An antibody Fv against the copper chaperone CopZ

The starting design is an antibody Fv whose heavy and light chains both rest on a helical face of CopZ, a copper chaperone from Bacillota. Every structure and binding outcome here is computed, and none is measured.

CopZ: MEQVTLKVNGMSCGHCVKAVEGSVGELEGVNSVKVDLASGTVAVEYKSEQVTVDKIKETIDEEGYEVA

Starting design: VH: EVQLVESGGGLVQPGGSLRLSCAASGFTRPLPIMNWVRQAPGKGLEWVGEIILGFGGSTTHYAESVKGRFTISRDDSKNSLYLQMNSLKTEDTAVYYCARFRYGSGKSGNPEVREEPWGQGTTVTVSS VL: DIVMTQTPLSLSVTPGQPASISCKSSQSLVDSNGNTILNWVLQKPGQSPQRLIYEVSNRDSGVPDRFSGSGSGTDFTLKISRVEAEDVGVYYCMQGLELTTFGQGTKLEIK

Predicted starting complex, target first:
């Protein structure tokens, strides 16, 4: 079980949190997700054998938020 | 195919308590965001609350009409969602649904927009 | 809370004729990304609710193209170009920008 914290721009609303937590949290291999609006971060706990950090970043980007 | 089944409804007196369950099937892991919605007899839909599975614990939010009286929880080992209802009032009489709402766009990398599953509902009657 | 107001609350339509339902929100439903978080939900008689339209104008899988959504900001419309008997039920607009709230519902009947 691995952990990553990503810097993500453009998140400023309650729906934004749920869009990111929902979309990333439904990826195969992701165990949990937490968005921190104050710091602009997305923390992810995942199984590296099932999902890559690049896939997590792609998913956030596809929701319209910029991963720094 | 994800399916949701509510249970635990019944007749209860004002001031009483009741715990509803929502069993989810057709998936191998818990859905990150789940909701409770209710519908009083002959009335429209009313959102009750949500629970969001997060890093280090779940976050819950409630409608003002139920805040302080209702508690949403989950047991991921059983793929189950719960609604604990305390200090029940006659206006809490309703069919209660659990539901999964989609919040992502669905157009960016997801293979398709899936239906938002709702359960069949469980009836709570609060009456003296 | 964001208040959602639907008009009309009841609508009786001859088969084959169009129908139009209005939904107004008490504040903008546009998120920080420019997406508008407004959905339409149908509850057919004796059934659980189901989503028809998400983000104003996108039809869910299996929803006929006679259903269309439009609008922006605070004013939204659901149109059915040619009403069929299977379209009877109660239509709700639903916002998901901050928490979740539903309109009062619009009951569609065939006359």

Numbering runs sequentially along each chain. Heavy E50 and R100 form salt bridges with CopZ K18 and E26, respectively, while heavy F55 lies against the target's strands. The light chain sits around CopZ S12, H15 and Y65. Each mutant is built on and compared with the template, the best design so far.

Heavy G104, in CDR-H3, grazes CopZ A19 and E63. Is G104->R expected to keep, gain or lose binding?

Prediction: Likely to lose a great deal. No reliable pose emerges. The loop may need glycine's small size or backbone freedom.

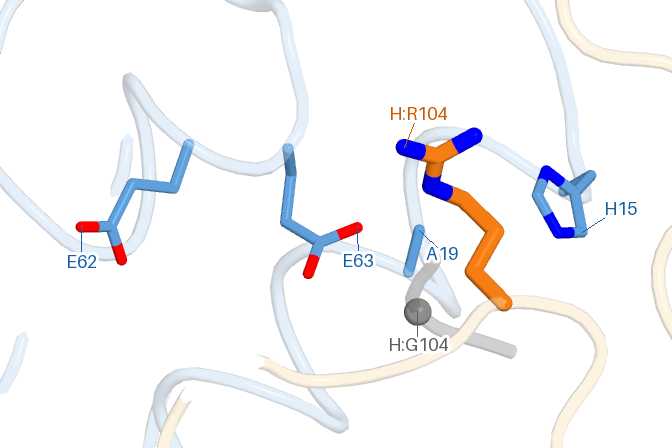
Heavy G104->R overlaid on the template pose near CopZ H15, A19, E62 and E63, with the old residue gray, the new orange and the target blue. Throughout, dashed lines are the polar contacts of just the one model drawn; a bond that most other predictions lack is treated as absent in the text.

Heavy G54, in CDR-H2, brushes CopZ S32 and V33. Would G54->E mature affinity?

Prediction: Yes, by a wide margin, and this mutant becomes the template. The glutamate lies against CopZ E21 and forms a salt bridge with K34. That attraction appears to outweigh repulsion from E21.

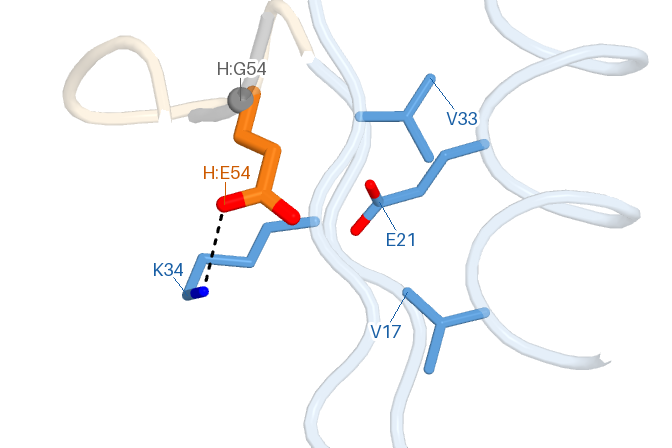
Heavy G54->E beside CopZ V17, E21, V33 and K34.

Heavy E54 now touches both acidic E21 and basic K34 on CopZ. Should E54->Q be avoided?

Prediction: Yes, binding drops. Glutamine keeps the packing and hydrogen-bonds to E21, but gives up the salt bridge, suggesting that pairing with K34 is worth more than relieving the repulsion.

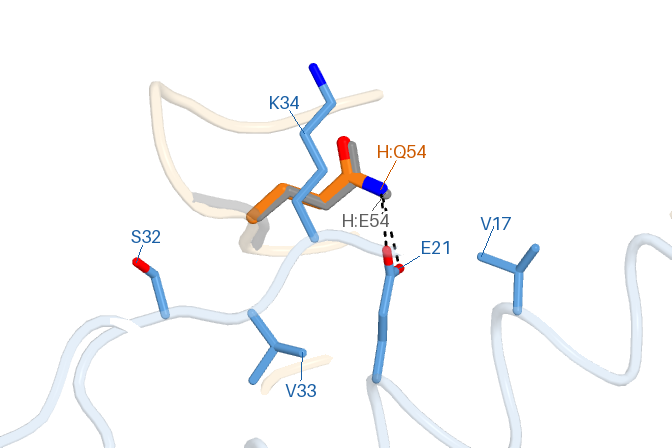
Heavy E54->Q among CopZ V17, E21, S32, V33 and K34.

Heavy Y103, in CDR-H3, rests on CopZ K18 and A19. Is Y103->F likely to keep, gain or lose binding?

Prediction: Likely to lose heavily. The mutant cannot be placed with confidence. Only a hydroxyl is removed, and the template's contacts do not explain its importance.

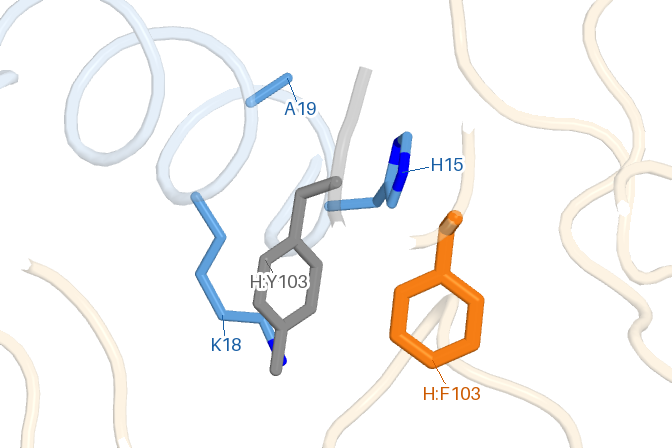
Heavy Y103->F overlaid on the template pose by CopZ H15, K18 and A19.

Heavy I33, in CDR-H1, sits against CopZ K18 and G22. Would I33->G count as affinity-maturing?

Prediction: No, it erodes affinity severely, leaving no dependable pose. Removing the side chain probably opens a gap over the target helix and may loosen the loop.

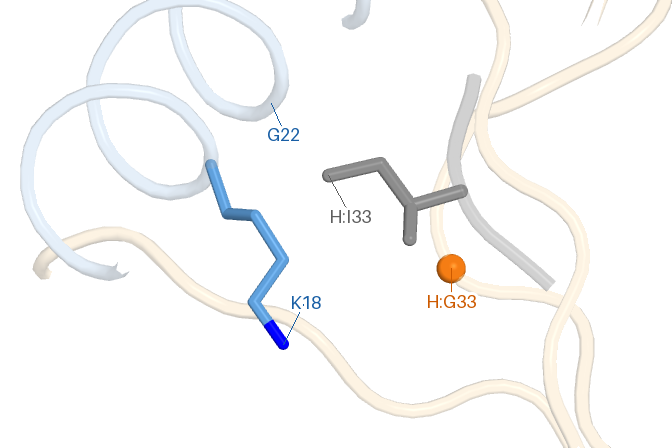
Heavy I33->G next to CopZ K18 and G22.

Light L99, in CDR-L3, only just reaches CopZ K18. Should L99->W be avoided?

Prediction: Not necessarily; it is about neutral, and the template stands. Tryptophan also merely skims K18, so its bulk seems to go unused. Elsewhere, CDR-H3 gains contacts with CopZ T59 and E26, while light L97 loses its backbone hydrogen bond to CopZ H15.

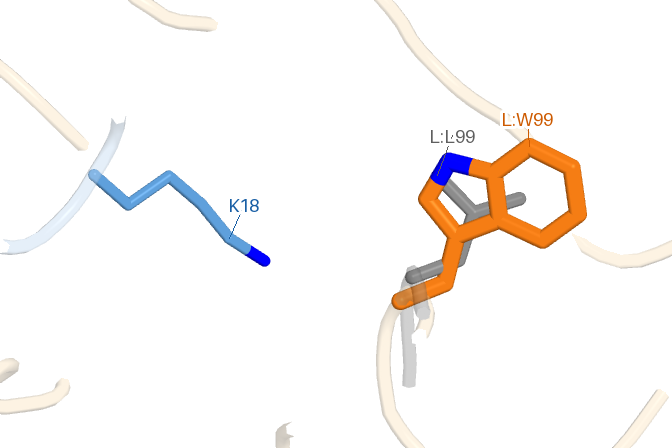
Light L99->W near CopZ K18.

Heavy F55, in CDR-H2, nestles among CopZ Q3, S32, V33, A43 and E45, with a hydrogen bond between its backbone and that of V33. Does F55->Y keep, gain or lose binding?

Prediction: A large loss is likely. The Fv adopts a different pose, with tyrosine against CopZ G25, S32 and V33, hydrogen-bonded to the V33 backbone. The original site may have no room for a hydroxyl.

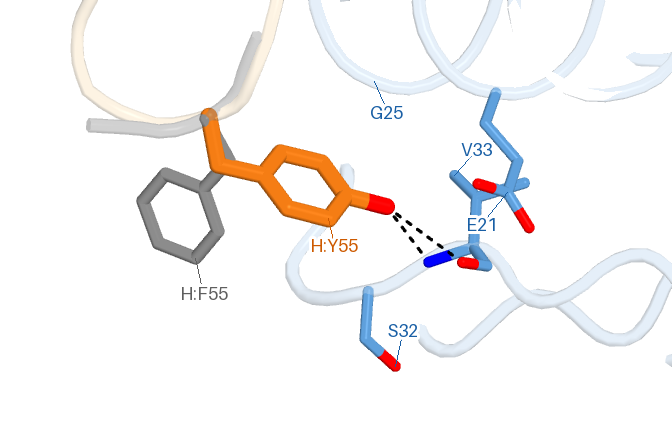
Heavy F55->Y by CopZ E21, G25, S32 and V33, with the template overlaid on the mutant's pose.

Light L99 still makes only glancing contact with CopZ K18. Would L99->R mature affinity?

Prediction: No, affinity stays roughly flat, so leucine remains. The pose changes, and arginine grazes CopZ H15. With leucine, tryptophan and arginine faring alike, this side chain probably contributes little.

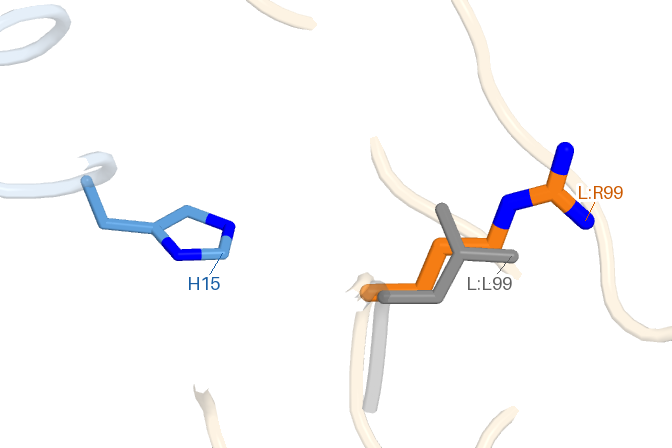
Light L99->R near CopZ H15, with the template overlaid on the mutant's pose.

Heavy S108, in CDR-H3, hydrogen-bonds to CopZ E63. Is S108->R a mutation to avoid?

Prediction: Not necessarily; binding is about level, though the mutation is not kept. Arginine brushes CopZ D61 and E62 without forming a salt bridge, and heavy S105 loses a hydrogen bond to E63. Merely bringing opposite charges close seems insufficient.

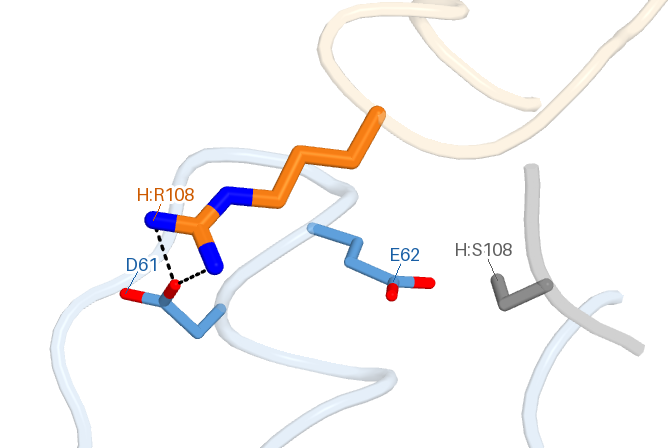
Heavy S108->R near CopZ D61 and E62, with the template overlaid on the mutant's pose.

Heavy I52, in CDR-H2, leans on CopZ K18. Is I52->L expected to keep, gain or lose binding?

Prediction: Likely to gain, and this mutant takes over as the template. Leucine only lightly touches CopZ V17, K18 and E21, so its own contacts do not explain the gain. A new backbone hydrogen bond between heavy N110 and CopZ E26 hints at a subtle resettling.

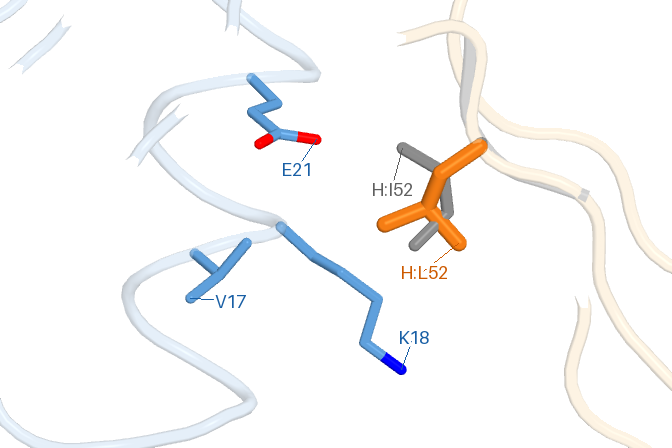
Heavy I52->L beside CopZ V17, K18 and E21.

Heavy E50, in CDR-H2, forms a salt bridge with CopZ K18. Would E50->W be an affinity-maturing change?

Prediction: No, affinity falls sharply, and no convincing pose is found. Tryptophan cannot balance the lysine's charge, and its large ring may crowd the site.

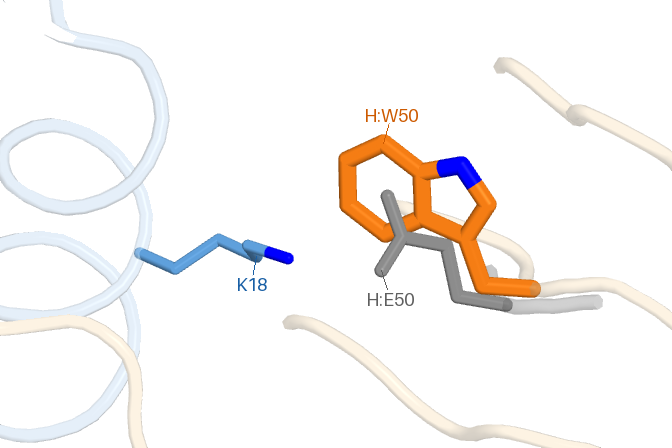
Heavy E50->W overlaid on the template pose at CopZ K18.

Heavy E54 retains its salt bridge to CopZ K34, close to E21. Should E54->L be avoided?

Prediction: Yes, binding drops steeply. Leucine scarcely reaches CopZ E21, S32, V33 and K34, and heavy N110 lets go of CopZ E26. Glycine, glutamine and leucine all trail glutamate, which points to the negative charge as the useful feature.

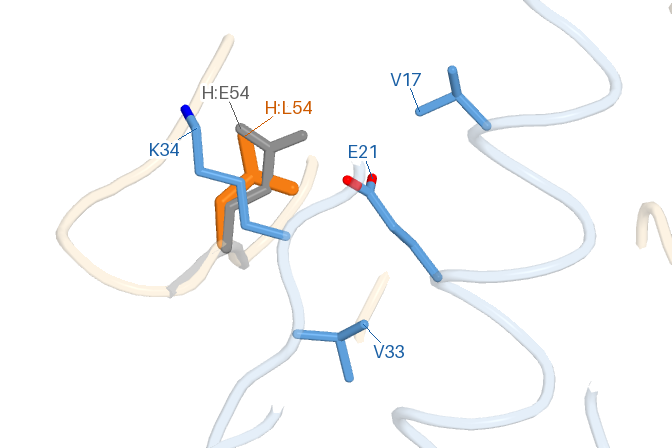
Heavy E54->L among CopZ V17, E21, V33 and K34.

Light N33, in CDR-L1, lies against CopZ Y65. Does N33->V keep, gain or lose binding?

Prediction: Likely to keep it, leaving the template unchanged. Valine also rests on Y65, so this contact apparently needs no polar side chain.

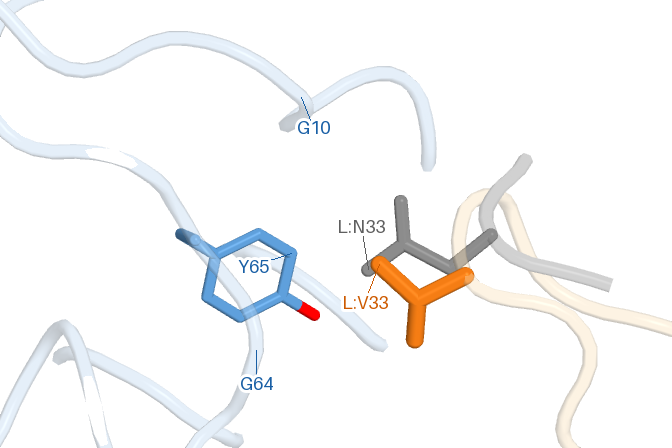
Light N33->V by CopZ G10, G64 and Y65.

Heavy G109, in CDR-H3, skims CopZ S23, E26 and L27. Would G109->S mature affinity?

Prediction: No, affinity hardly moves, and glycine stays. Serine grazes CopZ L27 and K55. Heavy N110 loses its contacts with CopZ E26 while heavy V113 settles against that residue, perhaps an even trade.

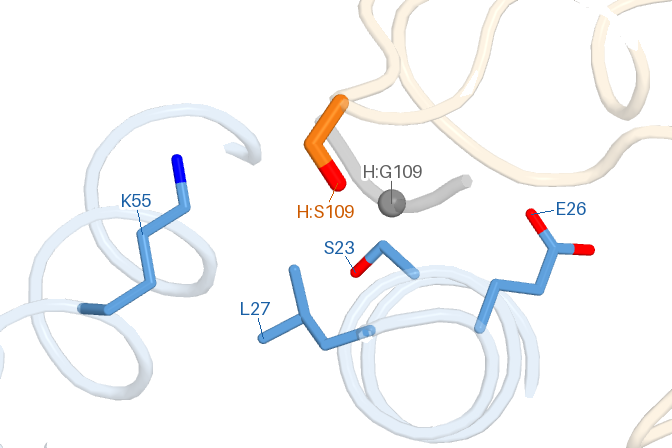
Heavy G109->S near CopZ S23, E26, L27 and K55.

Light T100, in CDR-L3, has no consistent contact with CopZ. Should T100->P be avoided?

Prediction: Yes, binding drops greatly, with no trustworthy pose. Proline restricts the backbone and removes its amide hydrogen, so it may distort the loop.

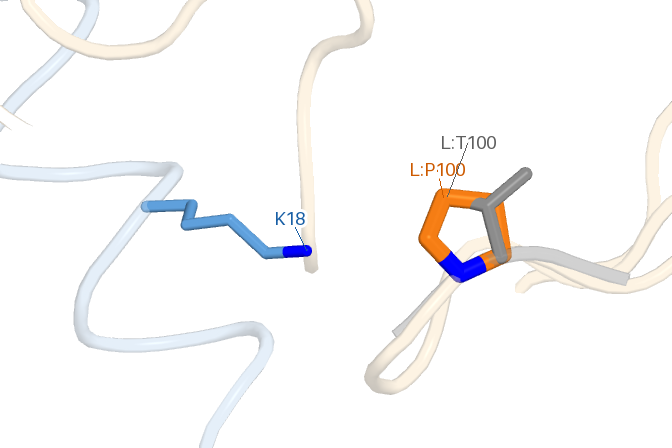
Light T100->P overlaid on the template pose, with CopZ K18.

The best design of the series carries heavy I52->L/G54->E. It is predicted to bind far better than the start, with moderate confidence in the modelled interface.

Final design: VH: EVQLVESGGGLVQPGGSLRLSCAASGFTRPLPIMNWVRQAPGKGLEWVGEILLEFGGSTTHYAESVKGRFTISRDDSKNSLYLQMNSLKTEDTAVYYCARFRYGSGKSGNPEVREEPWGQGTTVTVSS VL: DIVMTQTPLSLSVTPGQPASISCKSSQSLVDSNGNTILNWVLQKPGQSPQRLIYEVSNRDSGVPDRFSGSGSGTDFTLKISRVEAEDVGVYYCMQGLELTTFGQGTKLEIK

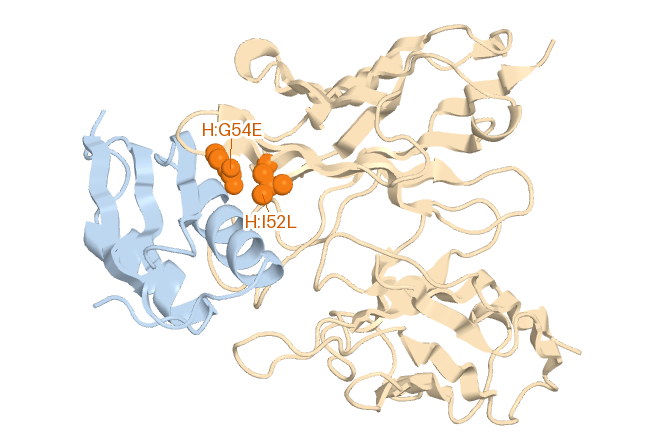
The final complex, with CopZ pale blue, the Fv pale orange and the side chains of heavy I52->L/G54->E as orange spheres.

The predictions favor a binder that answers CopZ's charges with salt bridges: heavy E50 to K18, heavy E54 to K34 and, though never varied, heavy R100 to E26. Around these they favor hydrophobic heavy I33 and aromatic heavy Y103 over the K18 helix, leucine over isoleucine at heavy 52, and phenylalanine at heavy 55 against the strands.

Light 33 and 99 and heavy 108 and 109 tolerate the substitutions tried, with no clear benefit. The predictions argue against removing either heavy-chain glutamate's charge, stripping heavy I33 of its side chain, or putting arginine at heavy 104 or proline at light 100. They also warn against treating phenylalanine and tyrosine as interchangeable: heavy 103 does better with the hydroxyl, and heavy 55 without it.